User: How does a small helical protein grip a site where nonpolar patches lie among acidic and basic side chains? The target is a PAS/PAC sensor hybrid histidine kinase from Burkholderiaceae, possibly just one domain of it, and the binder has 63 residues.

Target sequence: MQQTDRVPSQVLWQIPVRTTRAEEPRVLIADDDLNATRAICLALEDADFSVRAVHTGLDAVTLVRKWRPGVVLLDLTMPLGDGWEAAEAIRAIDVSMLMLAHTSRTSREDWTRAQRTGFNGYFVKPTELDGMIAVLRDFFAVRES

Starting binder: MDDFDLTPEERELGKKLVRQLLEILSKNRGNPEKKIRAGEEFLEKHKDAPPPIRDHMIALVKQ

Backbone model:
């Protein structure tokens, strides 16, 4: 069996450019693991993000429309391919959102699909928290030009 | 169930413990057996943590 390239634990492809300062740094987490998600919410709130969590892809799409988060963390292991369908819908709603896969899936096929689907990055669980916070803070920072 | 209703003391403890646990787990991502063992040792060390915080940590180890 031929070994393929391993997915890095954290990768970013294209970061959307923000043109205005957000009034609050809103992060939506979509993940069906309630308790693990609550842990991540607690950690991100400690870093001064405004965090909301949903547990299905349909609820993620709904909340994107209503709440307009700057960042969406989507788990790809949600049942019935729900994370992928949500990602396609969310990207169609807003091209300026930072959409990140946050998942235990490590296959090259999933990594390639995520890039093609419009994810801006891929974060493999368990979460490297300082790295994630740095990415989110950079995204919400006002751009200098 | 609703971790947004934690007392201020529980919230501060949870922030500290979750950060420490994620550091342990991510440091060991390349060795699943060592990762789980280290996570379980952390859970035992903090077995007296408030139940909502323990549930959060258990879920992180089981990922």
């Amino acid at each position: 069996m031929q070994q393929t390239d391993r997915v890095p634990s954290q990768v970013l492809w294209q970061i959307p450019v923000r043109t205005t300062r957000a009034e609050e740094p809103r992060v939506l987490i979509a993940d069906d693991d309630l308790n693990a998600t609550r842990a991540i919410c607690l950690a991100l709130e400690d870093a001064d993000f405004s965090v909301r969590a949903v547990h299905t892809g349909l609820d993620a799409v709904t909340l994107v429309r209503k709440w307009r988060p700057g960042v969406v963390l989507l788990d790809l292991t949600m049942p019935l391919g729900d994370g992928w369908e949500a990602a396609e819908a969310i990207r169609a709603i807003d091209v300026s959102m930072l959409m990140l896969a946050h998942t235990s899936r490590t296959s090259r096929e999933d990594w390639t699909r995520a890039q093609r689907t419009g994810f801006n990055g891929y974060f493999v669980k368990p979460t490297e928290l300082d790295g994630m916070i740095a990415v989110l803070r950079d995204f919400f920072a006002v751009r200098e030009s | 169930m609703d971790d947004f209703d934690l007392t201020p003391e529980e919230r501060e403890l949870g922030k500290k413990l979750v950060r420490q646990l994620l550091e342990i787990l991510s440091k060991n991502r390349g060795n699943p057996e060592k990762k789980i063992r280290a996570g379980e040792e952390f859970l035992e060390k903090h077995k007296d943590a408030p139940p909502p915080i323990r549930d959060h940590m258990i879920a992180l180890v089981k990922q």

Model: It has to cover the nonpolar surface while giving nearby charges either partners or access to water. Here the binder's first and third helices face a target helix bearing Ala36, Ala39, Leu42, Glu45 and Asp46, and the first also reaches the target's Pro126 loop and nearby Leu129 and Asp130. All structures and outcomes here are computed, with binding judged from modelled interfaces rather than measured.

User: Each candidate alters the incumbent, the best binder so far. What happens with p.Phe4Trp, p.Lys15Asn, p.Arg19Met and p.Asp55Tyr?

Model: This candidate ranks far worse, with no reliable docking predicted. In the starting binder, Lys15 forms a salt bridge with the target's Asp46, and Arg19 with Asp46 and Asp130, whereas Phe4 and Asp55 make little contact. Removing both positive charges may hurt, but no single substitution can be blamed.

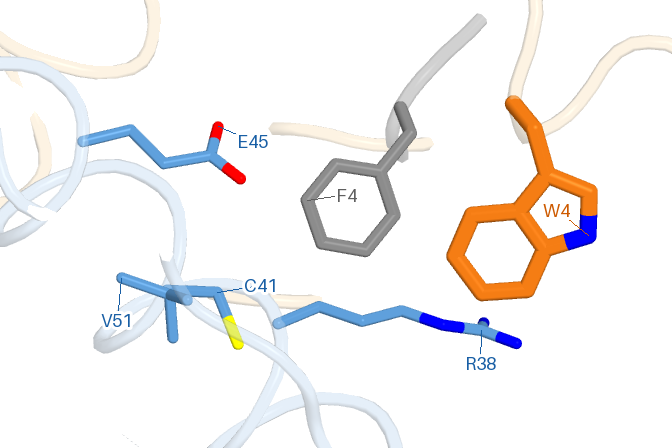
The p.Phe4Trp variant is overlaid on the earlier pose, with the old side chain gray, the new one orange, and target Arg38, Cys41, Glu45 and Val51 blue. Here and below, any dashes link polar atoms that lie close in one sampled model; the text goes by what most predictions agree on, which may be fewer bonds.

User: What about p.Lys35Arg, in the second helix?

Model: It ranks better and becomes the incumbent. Both lysine and arginine rest against the target's Pro126. The broad, flat guanidinium group may cover the proline ring more fully, although the unchanged contact does not establish that.

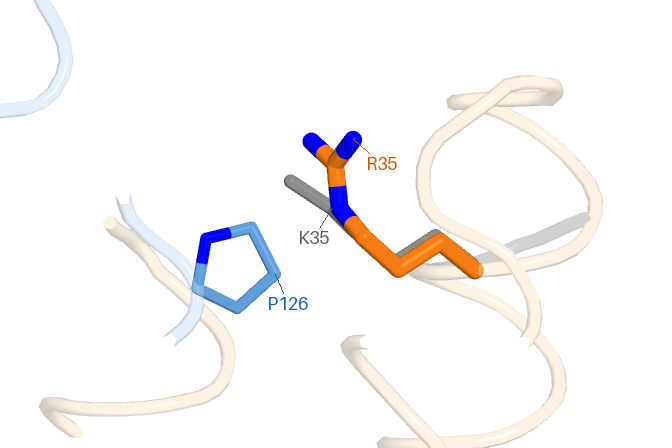
Binder p.Lys35Arg is shown beside target Pro126.

User: And p.Arg19His, in the first helix?

Model: The ranking gets worse. Histidine still touches the target's Leu129, but a hydrogen bond replaces the salt bridge to Asp130, and binder Gln63 loses target Ala36. A shorter, mostly neutral side chain is probably a poorer partner for that carboxylate.

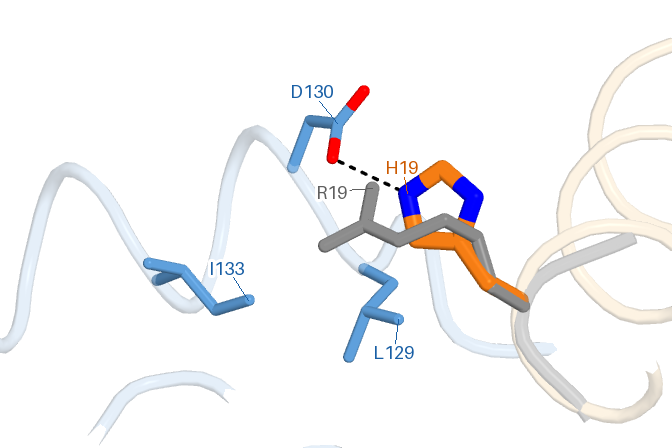
Binder p.Arg19His appears with target Leu129, Asp130 and Ile133.

User: How does p.Lys15Arg fare, one helical turn earlier?

Model: It ranks worse too. Arginine stays against the target's Leu42 and Asp46 but lacks lysine's salt bridge to Asp46. The charge is the same, so the bulkier tip may simply fit this spot less well.

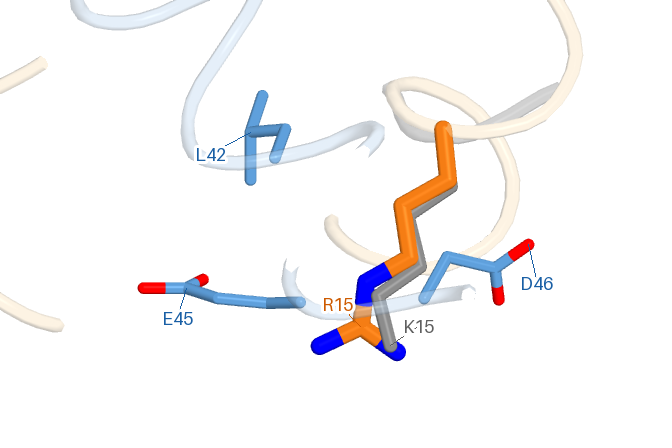
Binder p.Lys15Arg is drawn with target Leu42, Glu45 and Asp46.

User: Suppose we combine p.Asp3Leu, p.Lys15Met, p.Leu25Asn and p.Ile53Val.

Model: The result ranks far worse, and its placement on the target is uncertain. Methionine cannot make binder Lys15's salt bridge, and asparagine puts a polar group where Leu25 meets the target's Pro126. Binder Asp3 and Ile53 only graze target Arg38 and Leu42, respectively. Several causes are plausible, and they cannot be separated.

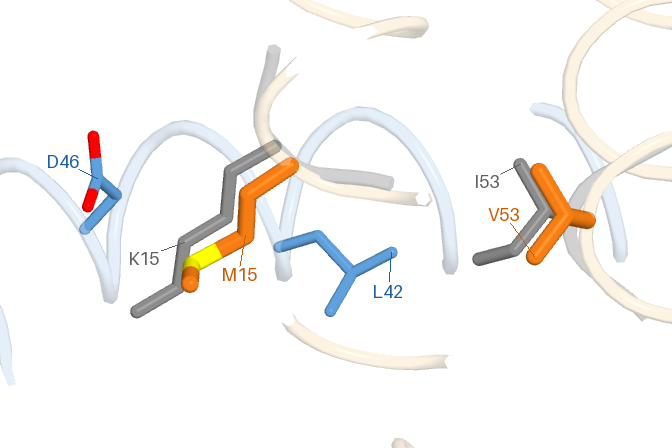
Binder p.Lys15Met and p.Ile53Val are shown with target Leu42 and Asp46.

User: What of p.Arg11Leu, p.Val18Thr, p.Asp55Ser and p.Leu60Trp?

Model: Together they rank far worse, again without a dependable pose. Leucine cannot replace binder Arg11's salt bridge to the target's Glu45. Threonine adds a hydroxyl where Val18 meets target Ala39, and tryptophan may crowd the space Leu60 fills against target Ala36 and Ala39. Binder Asp55 is peripheral, but none of these changes is isolated.

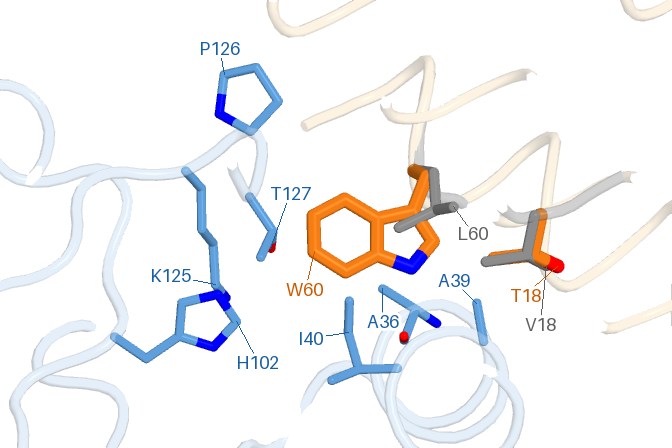
Binder p.Leu60Trp and p.Val18Thr are overlaid on the earlier pose near target Ala36, Ala39, Ile40 and Pro126.

User: Does p.Leu25Met, late in the first helix, change anything?

Model: Yes, it ranks worse. Methionine meets the target's Pro126 just as leucine does, so the contacts do not explain the drop. Perhaps leucine's branched end fits the ring more snugly than a flexible, unbranched chain.

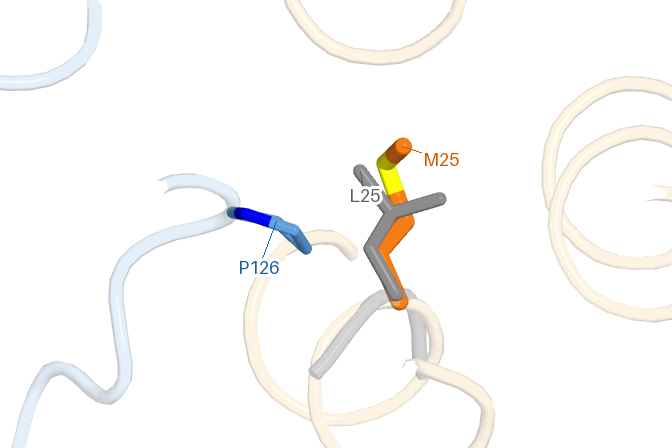
Binder p.Leu25Met is shown next to target Pro126.

User: How about p.Leu6Val, p.Lys15Gln, p.Arg19Leu and p.Ser26Gln?

Model: That set ranks far worse, and no convincing complex emerges. It removes the binder's charged partners for target Asp46 and Asp130, enlarges Ser26 beside target Glu128, and shortens Leu6, which only brushes target Leu42. Losing Arg19 could contribute, given the histidine result, but the others remain suspects.

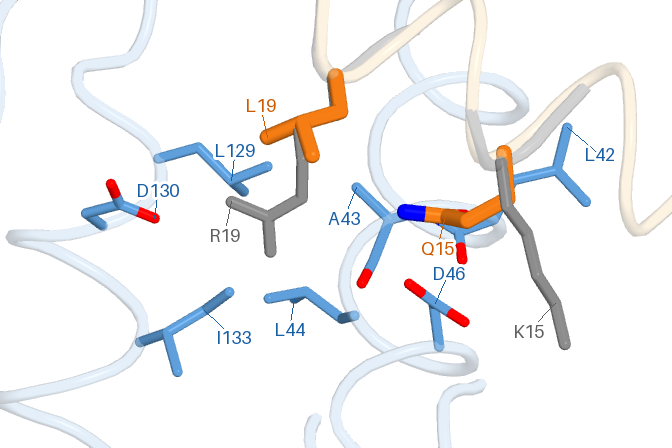
Binder p.Lys15Gln and p.Arg19Leu are overlaid on the earlier pose near target Leu42, Asp46, Leu129 and Asp130.

User: And p.Gly14Ala, p.Lys15Gln, p.Arg29Met and p.His56Ile?

Model: This candidate ranks better, so all four substitutions pass into the new incumbent. Binder Gln15 gives up the salt bridge but stays against target Leu42 and Asp46, adding a hydrogen bond to Leu42's backbone. Met29, in a binder loop, trades arginine's backbone hydrogen bonds along the target's Pro126 loop for packing against Ser9, Val124 and Pro126.

Binder Ile56 keeps histidine's contacts with target Arg38 and Ala39 but not Asn35. Ala14, like glycine, hardly reaches target Leu42, though it may steady the binder's helix. Binder Leu22 also leaves target Ile40. The credit belongs to the group, but glutamine at 15 is evidently tolerable in this company.

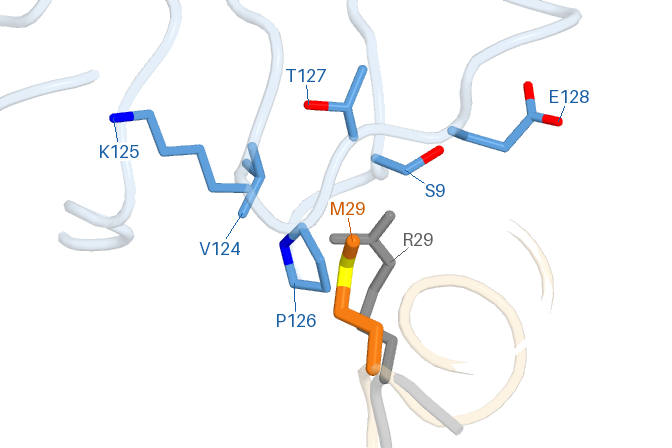
Binder p.Arg29Met is drawn with target Ser9 and the stretch from Val124 to Glu128.

User: What follows from p.Arg11Thr, p.Gln15Lys, p.Leu22Asn and p.Leu60Phe?

Model: They rank worse. The binder shifts, Thr11 loses the salt bridge to target Glu45, and Lys15 neither keeps the backbone hydrogen bond nor regains its salt bridge. Asn22 moves from target Thr127 to Leu129 and hydrogen-bonds to Asp130, while Phe60 exchanges target Ala36 for Leu129. New contacts, including a hydrogen bond from binder Ser26 to target Glu128, apparently fail to offset the losses, which extend to binder Val18, Arg19 and Leu25.

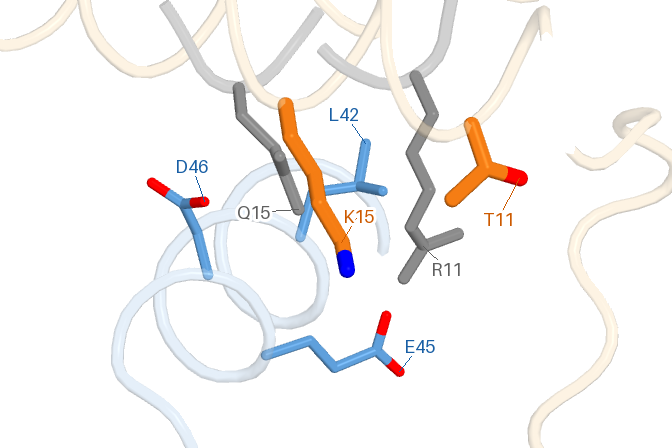
Binder p.Gln15Lys and p.Arg11Thr appear with target Leu42, Glu45 and Asp46.

User: What does p.Leu25Val do?

Model: It ranks far worse. Valine loses leucine's contact with the target's Pro126, and farther away binder Arg11 leaves target Leu42 while Gln15 loses its backbone hydrogen bond. Binder Ile56 and Gln63 gain contacts, seemingly to little benefit. With methionine also ranking worse, the position appears to need both leucine's reach and its shape.

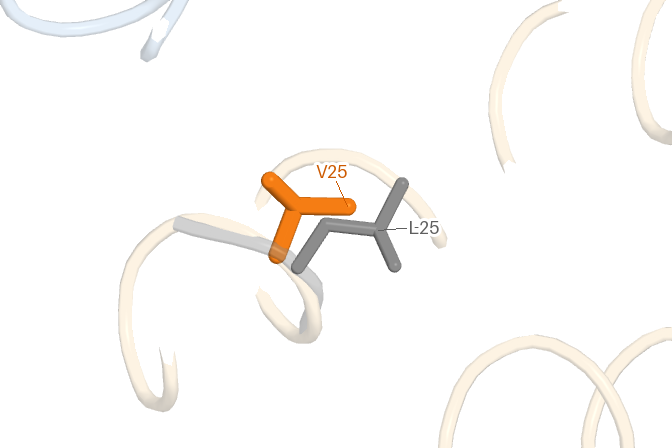
For p.Leu25Val, the old binder is overlaid on the new pose, with no target residue near enough to draw.

User: And p.Asp2His, near the amino terminus?

Model: The ranking is essentially unchanged, and the incumbent stays. Neither residue holds a steady contact with the target. Binder Arg11 comes close to the like-charged target Arg38, with no evident net cost.

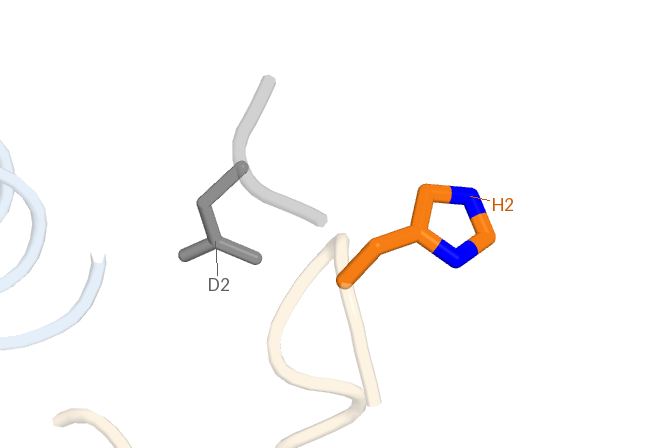
For p.Asp2His, the old binder is overlaid on the new pose, and no target residue lies within drawing range.

User: Consider p.Phe4Val, p.Ala14Gly, p.Ser26Gly and p.Leu60Ala.

Model: These rank far worse. Every side chain shrinks: binder position 4 loses the incumbent's contacts with target Arg38 and Leu42, Gly26 scarcely reaches target Glu128, and Ala60 only skims target Ala39. Binder Leu25 also leaves target Pro126, and Glu23 approaches the like-charged target Asp130. Lost packing and a helix loosened by glycines could both contribute.

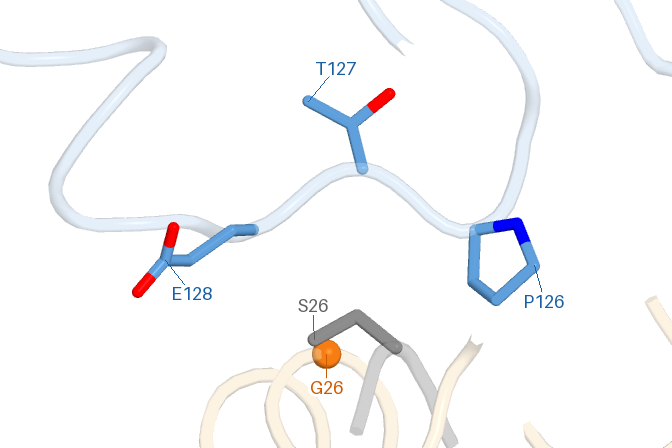
Binder p.Ser26Gly is shown with target Pro126, Thr127 and Glu128.

User: What about p.Phe4Ile, p.Arg11Met, p.Ala14Leu and p.Gln15Val?

Model: Here the ranking is far worse. Binder Met11 and Leu14 both touch the target's Leu42, but Ile4 and Val15 lose it. The salt bridge to target Glu45 and the hydrogen bond to Leu42's backbone disappear. This suggests that nonpolar bulk is a poor substitute for polar partners along this acidic edge.

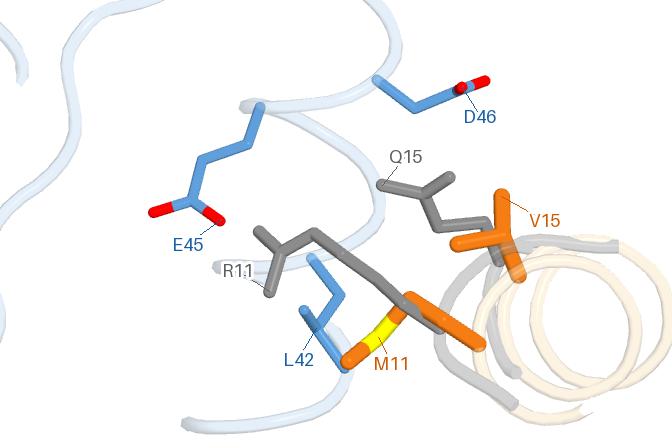
Binder p.Gln15Val and p.Arg11Met are drawn with target Leu42, Glu45 and Asp46.

User: How does p.Val18Ile, midway along the first helix, compare?

Model: It ranks about level and is not kept. Isoleucine retains the target's Ala39 and also reaches Leu42. There seems to be room for the extra carbon, but no predicted gain in binding.

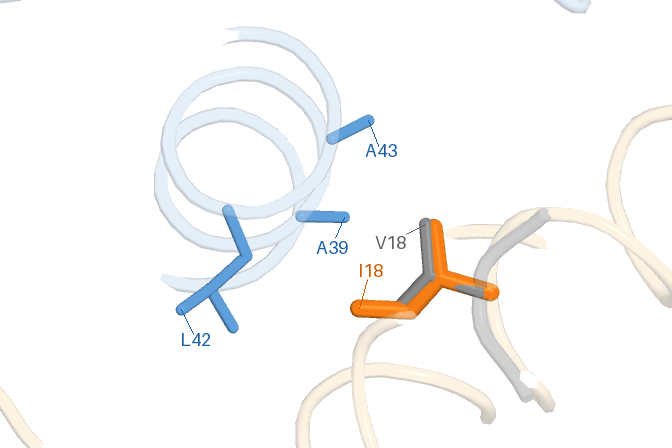
Binder p.Val18Ile appears with target Ala39, Leu42 and Ala43.

User: And p.Ser26Val?

Model: This leaves the ranking much as it is, so serine stays. Valine touches the target's Pro126 as well as Glu128, and binder Leu6 gains target Leu42, but Met29 loses target Val124. These changes may cancel.

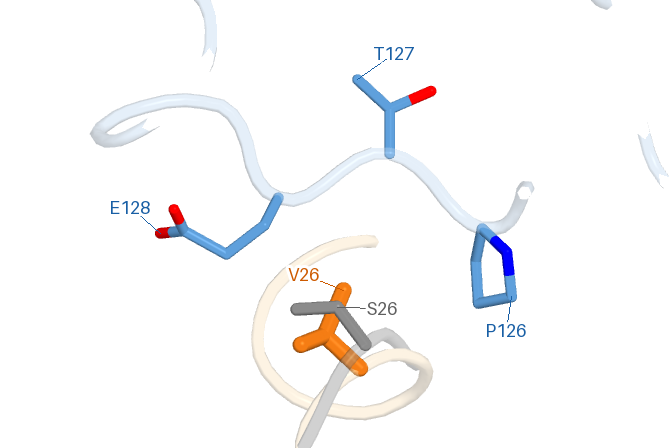
Binder p.Ser26Val is shown beside target Pro126, Thr127 and Glu128.

User: What happens with p.Leu22Ile?

Model: It ranks far worse. Isoleucine touches the target's Leu129 in place of Thr127, while binder Arg19, Met29 and Leu60 lose target Leu129, Val124 and Ala36, respectively. The two side chains are isomers, so branching next to the backbone probably upsets how the helix seats.

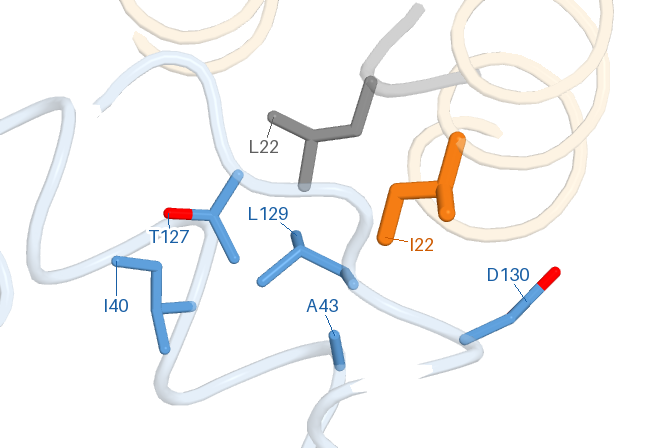
Binder p.Leu22Ile is drawn with target Ile40, Ala43, Thr127, Leu129 and Asp130.

User: Which design comes out on top, and what does this target want?

Model: The best carries p.Gly14Ala, p.Lys15Gln, p.Arg29Met, p.Lys35Arg and p.His56Ile. It ranks better than the start, and its interface is predicted with confidence.

Final binder: MDDFDLTPEERELAQKLVRQLLEILSKNMGNPEKRIRAGEEFLEKHKDAPPPIRDIMIALVKQ

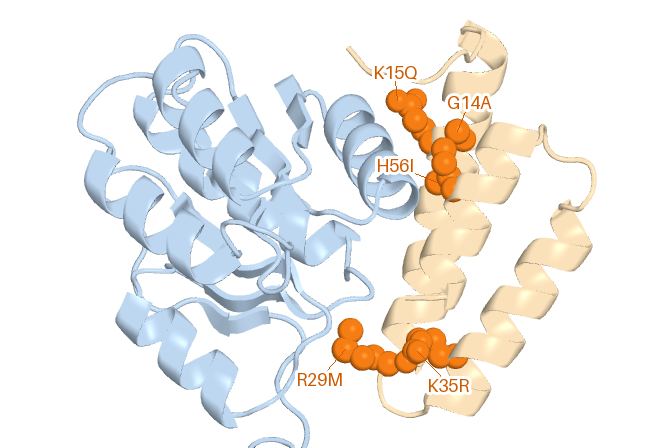
The final complex shows the target in pale blue and the binder in pale orange, with side chains that differ from the start as orange spheres.

The predictions favor leucine at binder positions 22 and 25, against the target's Thr127 and Pro126, with arginine at 35 also meeting the proline. They favor Arg19 paired with target Asp130. With evidence only from combined substitutions, they support Arg11 facing target Glu45, Gln15 at Leu42's backbone, Met29 along the Pro126 loop, and Ala14 within the helix. Nonpolar binder Phe4, Val18, Ile56, Ala59 and Leu60 cover the target helix from Asn35 to Leu42.

Binder positions 2, 18 and 26 tolerate some variation. The predictions argue against reshaping either leucine, putting arginine at 15 or histidine at 19, shrinking several interface side chains at once, or stripping away the polar partners of the target's acidic edge.